Sequence Changes in a Minibinder Against a ROK Family Protein

The target is a ROK family protein from Chloroflexota.

Target sequence: MRYIIGVDLGGTQIRVGLSTLEGEILKEERTLTLAAEGPEAVIGQIVDLVALVRKDVPEGGEVLGIGIGSPGPLDPFTGVVFNQPNMTGWVDVPLRDELAARTGLPVELGNDANAAGLGEWLYGGGKGTRNMVYVTISTGIGVGVIADGRLLLGHKGSAAEGGHHIIDWQTRETWENLAAGAGVARAAAALMPSYPDSLLHKLTESETLRADHVTAARRQNDPLAVKLMEREGDLIGVGLVNILYMYSPELILLGGGIVTHNPYLIEHATKVIRENVFAAYQDVPVRLAELGGRAGLLGAVALYATKVSA
Starting binder sequence: GKIELHVSVTEENPEEDEAWDLVLALSAEWMELTANKEDPDKAAKILARIRRLASDFGFNLPVEEN

Co-folded model of the target and the binder:
């Protein structure tokens, strides 16, 4: 029986899982990323967790390799992470080759959003499609594109950075700047003085304002929170119009906490799409992504699994 | 300073997962305060809360010291 190890590398957490080729996770190890300690410390953590999950390989089983999803910017063809601003000292780190040397296993490296999109395509809501777009909306906006039956990588793996699309030509604000969690929080902070009775004042007395506070206030029909989430639905819709025209997918999958906790945003965004696209695009389904919290880990598995299937 | 915690997962445990998510959020705040050298009393309180959660849920890995 053959297995793949998936590594979901983040600035806060590392997750490592032992998986079948079909995406069935047998064991997962999690740790806090030693982000301030430099690349050697972080790579050491990954190597240690890989060793731990390898102990759970059934007798006679074989680990084919490692798939690793990482925040970018990175080049999946050279295996190099160029600059990871959330982790100290990550400048031109040869992550693929260093892991391969230290584990003795082949390694495939990919951007985290591409990995999650590939995971949904192989194991989740995108199965059976040839043209699909995955969008995650959380602290940032990530996009992964399956175009004509393969992951769209582009030059140096840099295609499909939809979160960085400029959507306001005058202010140069990007989709991510406006619609990801920080953008929601920034809009809330700017409007709170005009809404002195908003629940947001009480909810943030002892906490930094976050998008989940807006979600909580919206559930209680707070007028500012309602306005903010209407804005969010419009912004999501605008970005998806651009995605439809750029990639012509047969399916869009939305992940990340903002949409997962506010599923009515899908219907709002769909209305915006119908009002702003040619008839051919109006019936493209927009759905919640299926893999949820395991999208990163299964996406990492998928990075390697697609090489075996090819 | 650094925080070293570990969780092994073979079956989903919602209470454990919720506790781990809280540790992640607190750790992110702690790292930001420490990196900016801001409010050492608040950073110490957050660290104590992280360690309490880790003790309550057994997040510490038995790691051999070398």
């Amino acid at each position: 029986m053959r297995y793949i190890i998936g590594v979901d590398l983040g600035g806060t957490q590392i997750r490592v899982g032992l998986s079948t080729l079909e995406g069935e996770i047998l064991k997962e190890e999690r740790t806090l990323t030693l982000a301030a300690e430099g690349p050697e410390a972080v790579i050491g953590q990954i190597v240690d967790l890989v060793a731990l999950v390898r102990k759970d390989v059934p007798e006679g089983g074989e680990v084919l390799g490692i798939g690793i999803g990482s925040p970018g910017p990175l080049d999946p063809f050279t295996g190099v992470v160029f600059n990871q601003p959330n982790m100290t000292g990550w400048v031109d780190v040869p992550l693929r080759d260093e892991l391969a040397a230290r584990t003795g296993l082949p390694v495939e490296l990919g951007n985290d959003a591409n990995a999650a999109g590939l995971g949904e395509w192989l194991y989740g809501g995108g199965k059976g499609t040839r043209n699909m777009v995955y969008v995650t909306i959380s602290t940032g906006i990530g996009v992964g594109v399956i175009a004509d039956g393969r992951l769209l990588l582009g030059h140096k793996g840099s295609a499909a950075e939809g979160g960085h699309h400029i959507i306001d030509w005058q202010t140069r604000e990007t989709w991510e700047n406006l619609a990801a969690g920080a953008g929601v929080a920034r809009a809330a902070a700017a409007l709170m003085p005009s809404y002195p009775d908003s629940l947001l004042h009480k909810l943030t007395e002892s906490e930094t304002l976050r998008a989940d506070h807006v979600t909580a206030a919206r559930r209680q029909n707070d007028p500012l929170a309602v306005k903010l989430m209407e804005r969010e639905g419009d912004l999501i819709g605008v970005g998806l119009v651009n995605i439809l025209y750029m990639y012509s997918p047969e399916l869009i999958l939305l992940g990340g906490g903002i949409v997962t906790h506010n599923p009515y945003l899908i219907e709002h965004a769909t209305k915006v799409i119908r009002e702003n696209v040619f008839a051919a695009y109006q019936d493209v389904p927009v759905r919640l992504a299926e893999l949820g919290g395991r999208a990163g880990l299964l996406g990492a598995v998928a990075l390697y699994a697609t090489k075996v299937s090819a | 300073g650094k925080i070293e915690l570990h969780v092994s997962v073979t079956e989903e445990n919602p209470e454990e997962d919720e506790a781990w998510d809280l540790v992640l959020a607190l750790s992110a705040e702690w790292m930001e305060l420490t990196a900016n050298k801001e409010d050492p009393d608040k950073a110490a309180k957050i660290l104590a809360r992280i360690r309490r959660l880790a003790s309550d849920f057994g997040f510490n890995l038995p790691v051999e010291e070398n």

Nothing here was measured: the structures and every effect on binding are predicted by a model.

1. The first variant has two changes, aspartate in place of Val7 and serine in place of Glu16. Together they likely make the binder tighter than the starting sequence, and both are carried forward. Residue 7 lies in the binder's first strand, where its backbone pairs with the backbone of target Arg30. That pairing survives the change, and Asp7 adds a salt bridge to the same arginine. Residue 16, in the first helix, has no lasting contact as glutamate and only grazes Arg30 as serine. Elsewhere, the binder's Val9 gains contact with target Glu28 and its Leu24 with target Leu32, while Lys2 loses target Leu34. A negative charge placed beside a positive one is a plausible source of the gain, though the two changes are not tested apart.

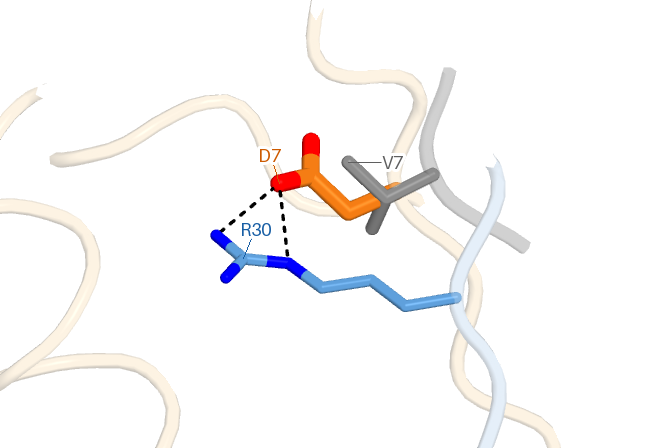
Aspartate in place of Val7 near target Arg30, with the old side chain in gray, the new one in orange and the target in blue. Only one of the repeated predictions is pictured each time, with dashes for its possible hydrogen bonds; only those that persist from model to model count as bonds in the text.

2. The next variant puts alanine in place of Val23 and arginine in place of Lys42. Introduce this pair and what you get is a predicted improvement in binding; the parent sequence now includes both. Residue 23 is in the first helix and residue 42 in the second. Neither has a lasting contact with the target, before or after. The one recorded gain is at the binder's Lys2, which again lies against target Leu34. Alanine is smaller than valine, and arginine keeps lysine's positive charge, but the contacts do not explain the improvement or say which change matters.

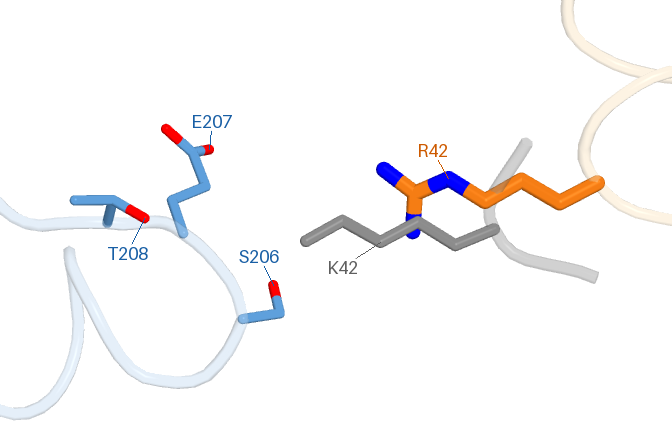
Arginine in place of Lys42, drawn with target Ser206, Glu207 and Thr208.

3. This variant has glutamine in place of Ala28 and alanine in place of Ser55. Summary line: Gln28 with Ala55, and predicted binding to the target. Direction: none. The parent sequence is kept. Ala28, in the first helix, does not engage the target; the longer glutamine just brushes target Gly11, Thr12 and Leu32. Residue 55, in the second helix, is away from the target in both forms. The binder's His6 gains contact with target Thr31, and the side chain of Arg42 now hydrogen-bonds to the backbone of target Ser206. These additions bring no predicted benefit, a reminder that extra contacts need not mean tighter binding.

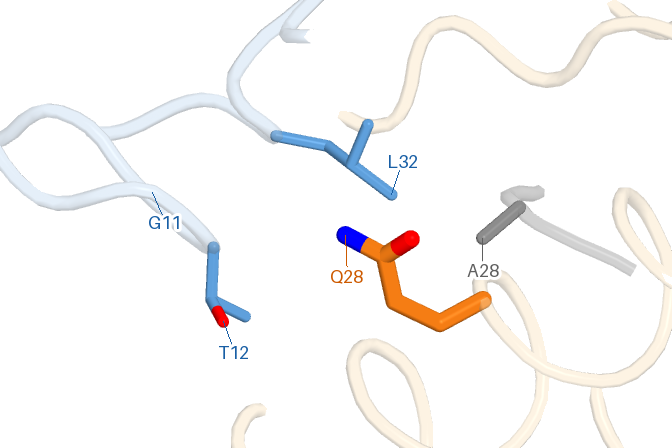
Glutamine in place of Ala28, drawn with target Gly11, Thr12 and Leu32.

4. Here methionine stands in place of Ile3 and glutamate in place of Asp7, both in the first strand. For this variant, predicted affinity for the target relative to the parent sequence falls, and neither change is kept. Met3 rests more firmly on target Leu32 than isoleucine did. Glu7 retains everything Asp7 had with target Arg30: the backbone pairing, the side-chain contact and the salt bridge. The losses are nearby, where the binder's Lys2 leaves target Leu34 and Val9 leaves target Glu28. Glutamate is longer than aspartate by one carbon, so its extra length may disturb the strand's neighbors, but Met3 could equally be responsible.

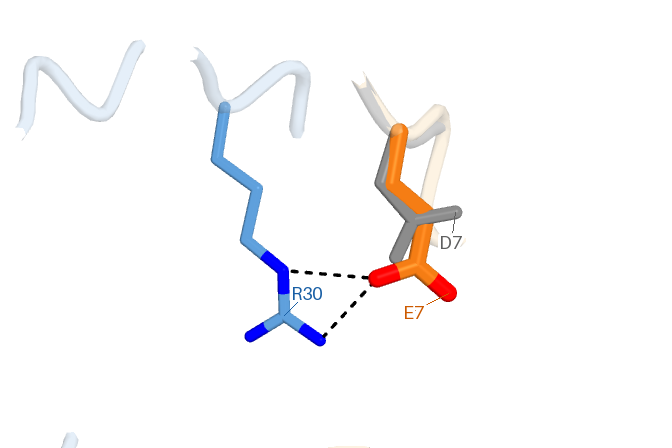
Glutamate in place of Asp7, drawn with target Arg30.

5. A single change follows, valine in place of Ile50. It likely makes the binder far looser than the parent sequence, which therefore stands. Ile50 is in the second helix and has no lasting contact with the target. With Val50, the model cannot place the binder on the target with any certainty, so no new contacts can be read. Valine is nonpolar like isoleucine but slightly smaller. The effect might come through the binder's own structure, yet the contacts do not explain so large a loss.

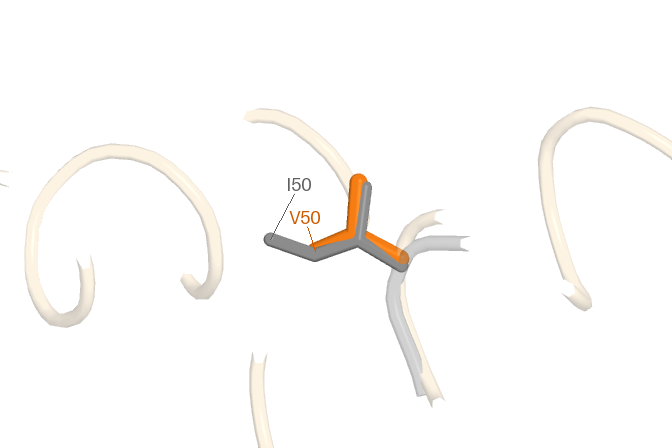
Valine in place of Ile50, with the variant laid onto the earlier design's pose and no target residue close enough to draw.

6. This variant joins glutamate in place of Asp7 with phenylalanine in place of Leu24. Introduce the pair and what you get is a steep predicted decline in binding; the parent sequence is unchanged. In that parent, Asp7 bridges to target Arg30, while Leu24, in the first helix, lies against target Thr12, Gln13 and Leu32. The variant has no reliably predicted placement. Glu7 appeared in variant 4 with a milder decline and its contacts intact, which draws suspicion to Phe24. Its larger, aromatic side chain may not fit where leucine sits, although the two changes are not separated here.

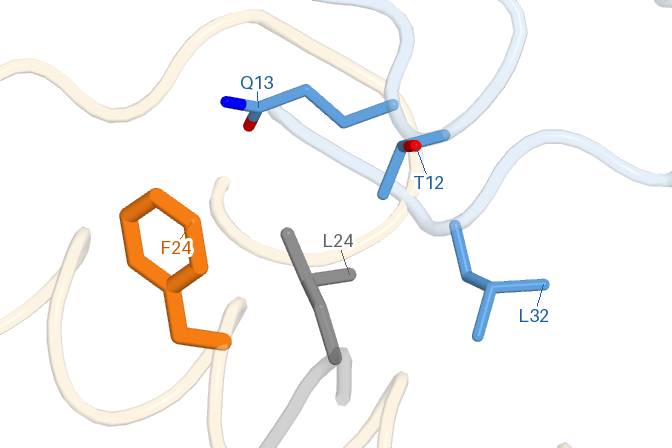
Phenylalanine in place of Leu24, with the variant laid onto the earlier design's pose and target Thr12, Gln13 and Leu32 drawn.

7. Glutamine in place of Ala28 returns, this time alone. Summary line: Gln28 and predicted binding to the target. Direction: none. The parent sequence keeps Ala28. As before, the residue goes from no engagement to a light touch, now on target Gly11 and Thr12. Glutamine is larger and polar, but so slight a contact probably contributes little. Tested by itself, the change is close to neutral, which agrees with the level result when it was paired with Ala55.

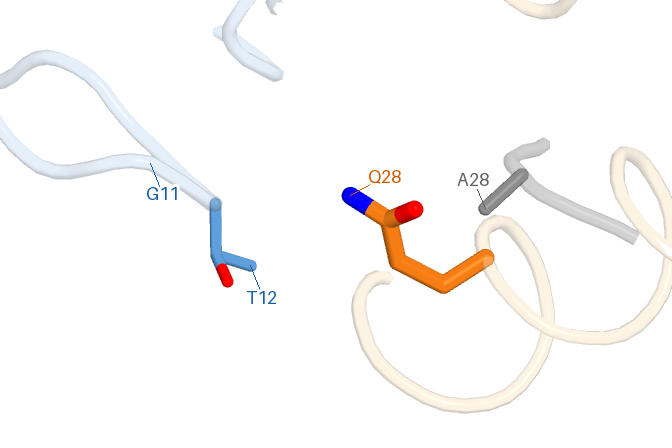
Glutamine in place of Ala28, drawn with target Gly11 and Thr12.

8. The change in this variant is threonine in place of Pro62. Predicted affinity for the target relative to the parent sequence rises, and Thr62 is carried forward. Residue 62 is in the binder's second strand and does not meet the target in either form. The only contact recorded as changing is a loss, that of the binder's Lys2 against target Leu34. The interface therefore does not account for the gain. Proline generally suits strands poorly and threonine suits them well, so a better-formed binder is a reasonable inference, not a demonstrated cause.

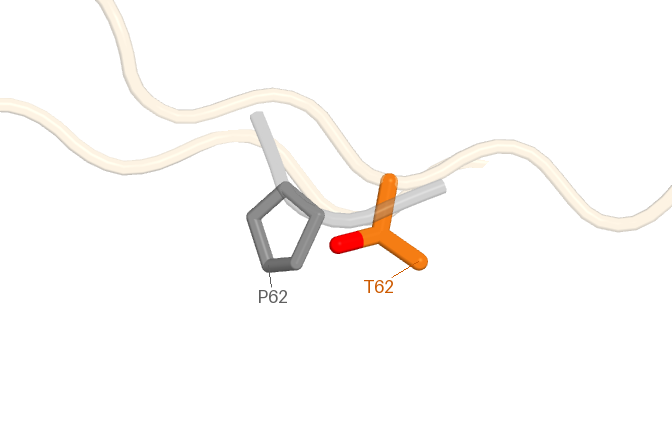
Threonine in place of Pro62, with no target residue close enough to draw.

9. Two first-strand changes come next, phenylalanine in place of Leu5 and valine in place of Ser8. Together they likely make the binder much looser than the parent sequence, and neither is adopted. In the parent, the backbone of Leu5 hydrogen-bonds to target Thr31 and pairs with the backbone of target Leu32, while Ser8 hydrogen-bonds to target Glu29. The variant cannot be placed dependably, so the fate of these bonds is unknown. Both new side chains are bulkier than the old ones, which may be hard to accommodate along this strand; the result does not say which does the harm.

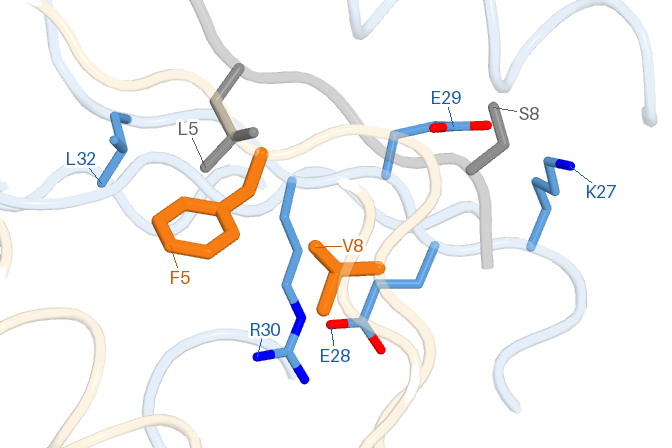
Phenylalanine in place of Leu5 and valine in place of Ser8, drawn with target Lys27, Glu28, Glu29, Arg30 and Leu32.

10. This variant has valine in place of Met31 and valine in place of Arg42. Introduce both and what you get is a steep predicted decline in binding; the parent sequence remains. Met31, in the first helix, lies against target Leu32. Arg42, in the second, uses its side chain to hydrogen-bond to the backbone of target Ser206. No trustworthy placement is predicted for the variant. Val42 has neither the charge nor the hydrogen-bonding ability of arginine, and Val31 is shorter than methionine. Either loss could contribute, and the pair cannot be divided.

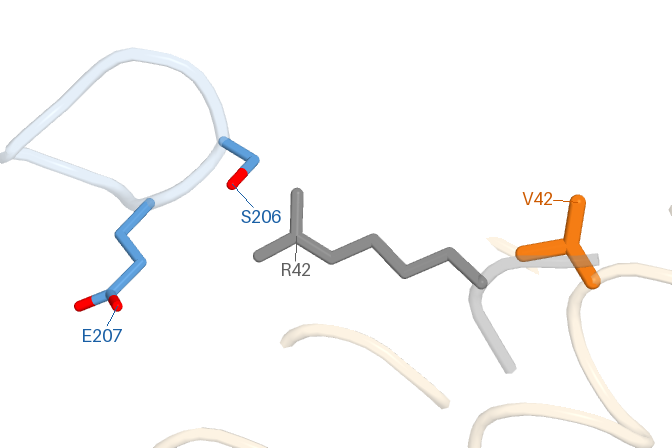
Valine in place of Arg42, with the variant laid onto the earlier design's pose and target Ser206 and Glu207 drawn.

11. The changes are alanine in place of Glu12 and phenylalanine in place of Trp20. Summary line: Ala12 with Phe20, and predicted binding to the target. Direction: downward, by a large margin. The parent sequence is retained. Its Glu12, in a loop, forms a salt bridge with target Arg294. Its Trp20, in the first helix, hydrogen-bonds to target Gln13 and covers target Arg30 and Thr31. The variant's placement is uncertain. Alanine cannot supply the charge, and phenylalanine, though aromatic, cannot make tryptophan's side-chain hydrogen bond. Both losses are plausible causes, with no way to rank them.

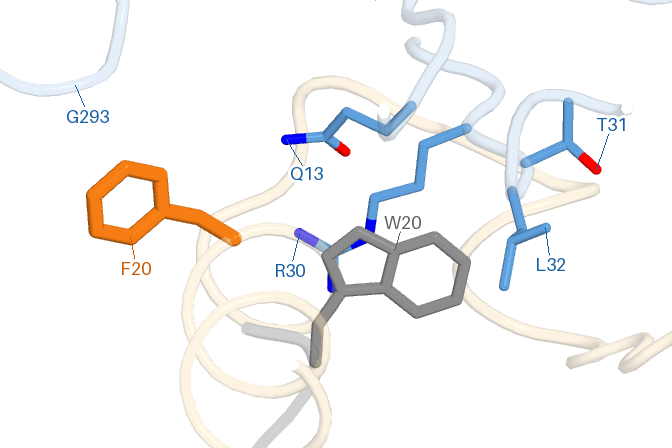
Phenylalanine in place of Trp20, with the variant laid onto the earlier design's pose and target Gln13, Arg30, Thr31, Leu32 and Gly293 drawn.

12. Asparagine in place of Asp7 is combined with valine in place of Leu24. For this variant, predicted affinity for the target relative to the parent sequence falls sharply, and both changes are dropped. The binder shifts on the target. Asn7 loses the salt bridge and the backbone pairing with target Arg30, keeping only faint contact with target Glu28, Glu29 and Arg30. Val24 still reaches target Thr12, Gln13 and Leu32. Contacts also disappear between the binder's Thr10 and target Lys27, Ser16 and target Arg30, and Met31 and target Leu32. Asparagine is uncharged, so losing the attraction to Arg30 is a likely factor, although Val24 is not cleared.

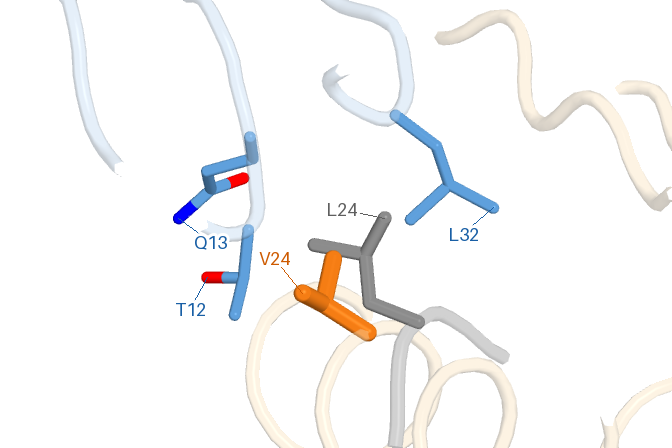
Valine in place of Leu24, drawn with target Thr12, Gln13 and Leu32.

13. Arginine in place of Ser8 and glutamate in place of Asp17 make up this variant. They likely make the binder much looser than the parent sequence, which is kept. Ser8 hydrogen-bonds to target Glu29, and Asp17, in the first helix, forms a salt bridge with target Arg30. The variant has no placement that can be relied on. Arg8 would bring a positive charge toward an acidic residue, yet the prediction is poor. Its size may be the obstacle, as it may have been for Val8. Glu17 keeps the negative charge but is longer, and its share of the loss is unknown.

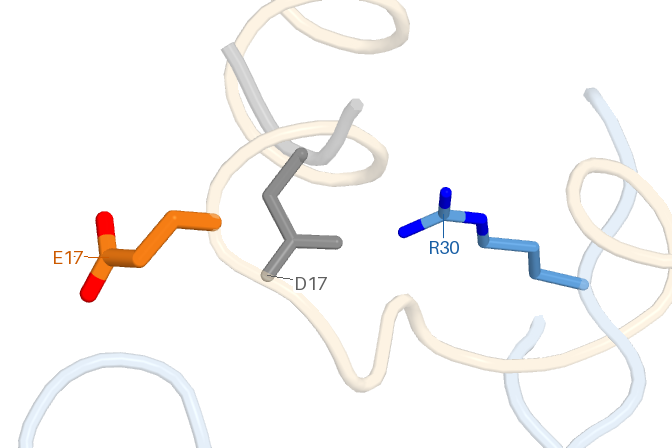
Glutamate in place of Asp17, with the variant laid onto the earlier design's pose and target Arg30 drawn.

14. Threonine in place of His6 is paired with glutamine in place of Trp20. Introduce them and what you get is a large predicted decline in binding; the parent sequence holds. His6, in the first strand, hydrogen-bonds to target Glu29, and Trp20 has the contacts described in variant 11. Again the model finds no dependable placement. Glutamine is polar but lacks tryptophan's broad aromatic surface, whereas Phe20 was aromatic but lacked its hydrogen bond. Position 20 may need both features, though each test had a companion change, here Thr6.

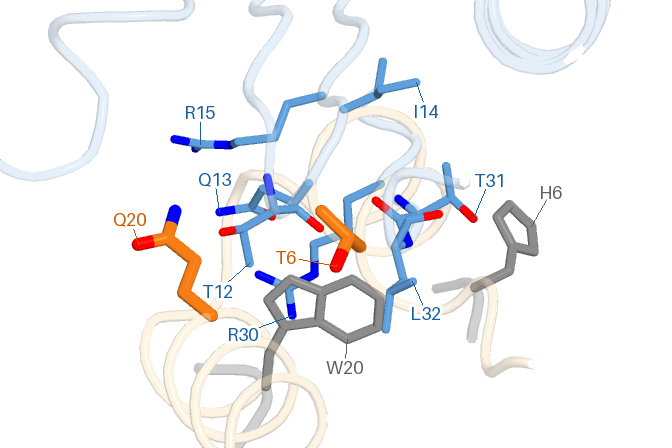
Glutamine in place of Trp20 and threonine in place of His6, with the variant laid onto the earlier design's pose and target Thr12, Gln13, Ile14, Arg15, Arg30, Thr31 and Leu32 drawn.

15. One change is made, phenylalanine in place of Ser27. Summary line: Phe27 and predicted binding to the target. Direction: downward. The parent sequence keeps its serine. Ser27, in the first helix, has only a passing contact with target Leu32. Phe27 lies squarely against that leucine, but the binder's Met31 loses its own contact there. The large aromatic ring probably competes with Met31 for the same nonpolar surface, so one contact replaces another without a net benefit.

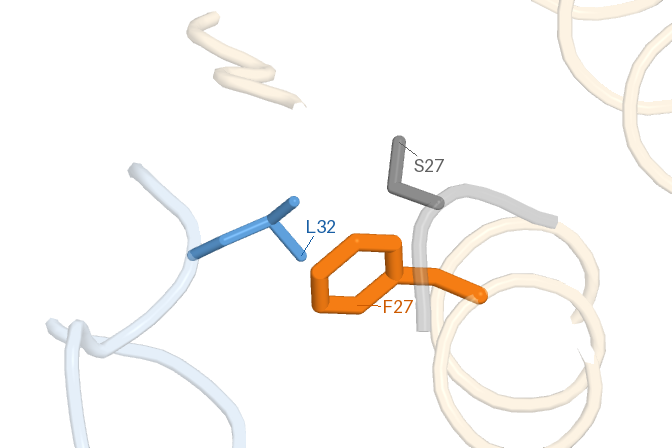
Phenylalanine in place of Ser27, drawn with target Leu32.

16. This variant has glutamate in place of Ser16 and lysine in place of Arg42. Predicted affinity for the target relative to the parent sequence stays level, so the parent is not replaced. Ser16 hydrogen-bonds to target Arg30; Glu16 forms a salt bridge with it instead. Arg42 hydrogen-bonds to the backbone of target Ser206, whereas Lys42 only skims target Ser206, Glu207 and Thr208. A stronger charge interaction at one site may offset a weaker contact at the other, or both changes may matter little.

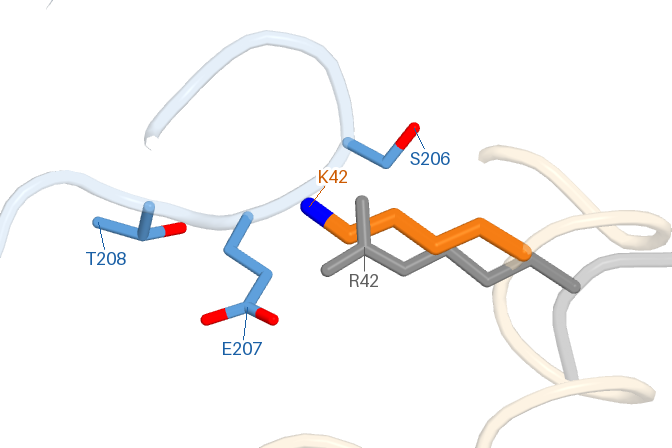
Lysine in place of Arg42, drawn with target Ser206, Glu207 and Thr208.

The best sequence overall is the parent established by variant 8. It carries Asp7, Ser16, Ala23, Arg42 and Thr62, and is predicted to bind far better than the starting sequence.

Final binder sequence: GKIELHDSVTEENPESDEAWDLALALSAEWMELTANKEDPDRAAKILARIRRLASDFGFNLTVEEN

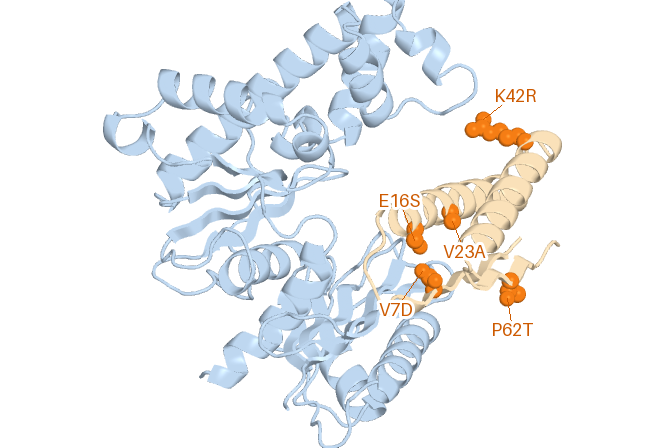
The whole final complex, with the target in pale blue, the binder in pale orange and the side chains that differ from the start as orange spheres.

What this target wants from a binder

The predictions favor a binder strand laid along the target strand that contains Glu28 to Leu32. Leu5, Asp7 and Val9 pair with it through their backbones, while His6 and Ser8 hydrogen-bond to target Glu29. Position 8 seems to want a small polar side chain: valine and arginine both accompany large losses, each with a partner change.

Target Arg30 attracts negative charge. Aspartate is the favored residue at position 7; glutamate keeps the salt bridge but appears only in weaker variants, and uncharged asparagine accompanies a large loss. Asp17 also bridges to Arg30, and position 16 tolerates serine or glutamate. Glu12 offers a matching charge to target Arg294.

On the first helix, Trp20 combines aromatic surface with a hydrogen bond, and neither phenylalanine nor glutamine appears to replace it. Leu24 and Met31 supply nonpolar contact around target Leu32. Bulk added there is risky: Phe27 alone weakens predicted binding, and Phe24 is suspect. Position 42 accepts arginine or lysine, while valine appears only in a much weaker pair.

Residues away from the target count too. Thr62 helps and Val50 hurts, each tested alone, without a contact to explain it. The predictions therefore favor keeping the charged and aromatic anchors, avoiding bulk in the strand and around Leu32, and treating the binder's own framework as part of the design.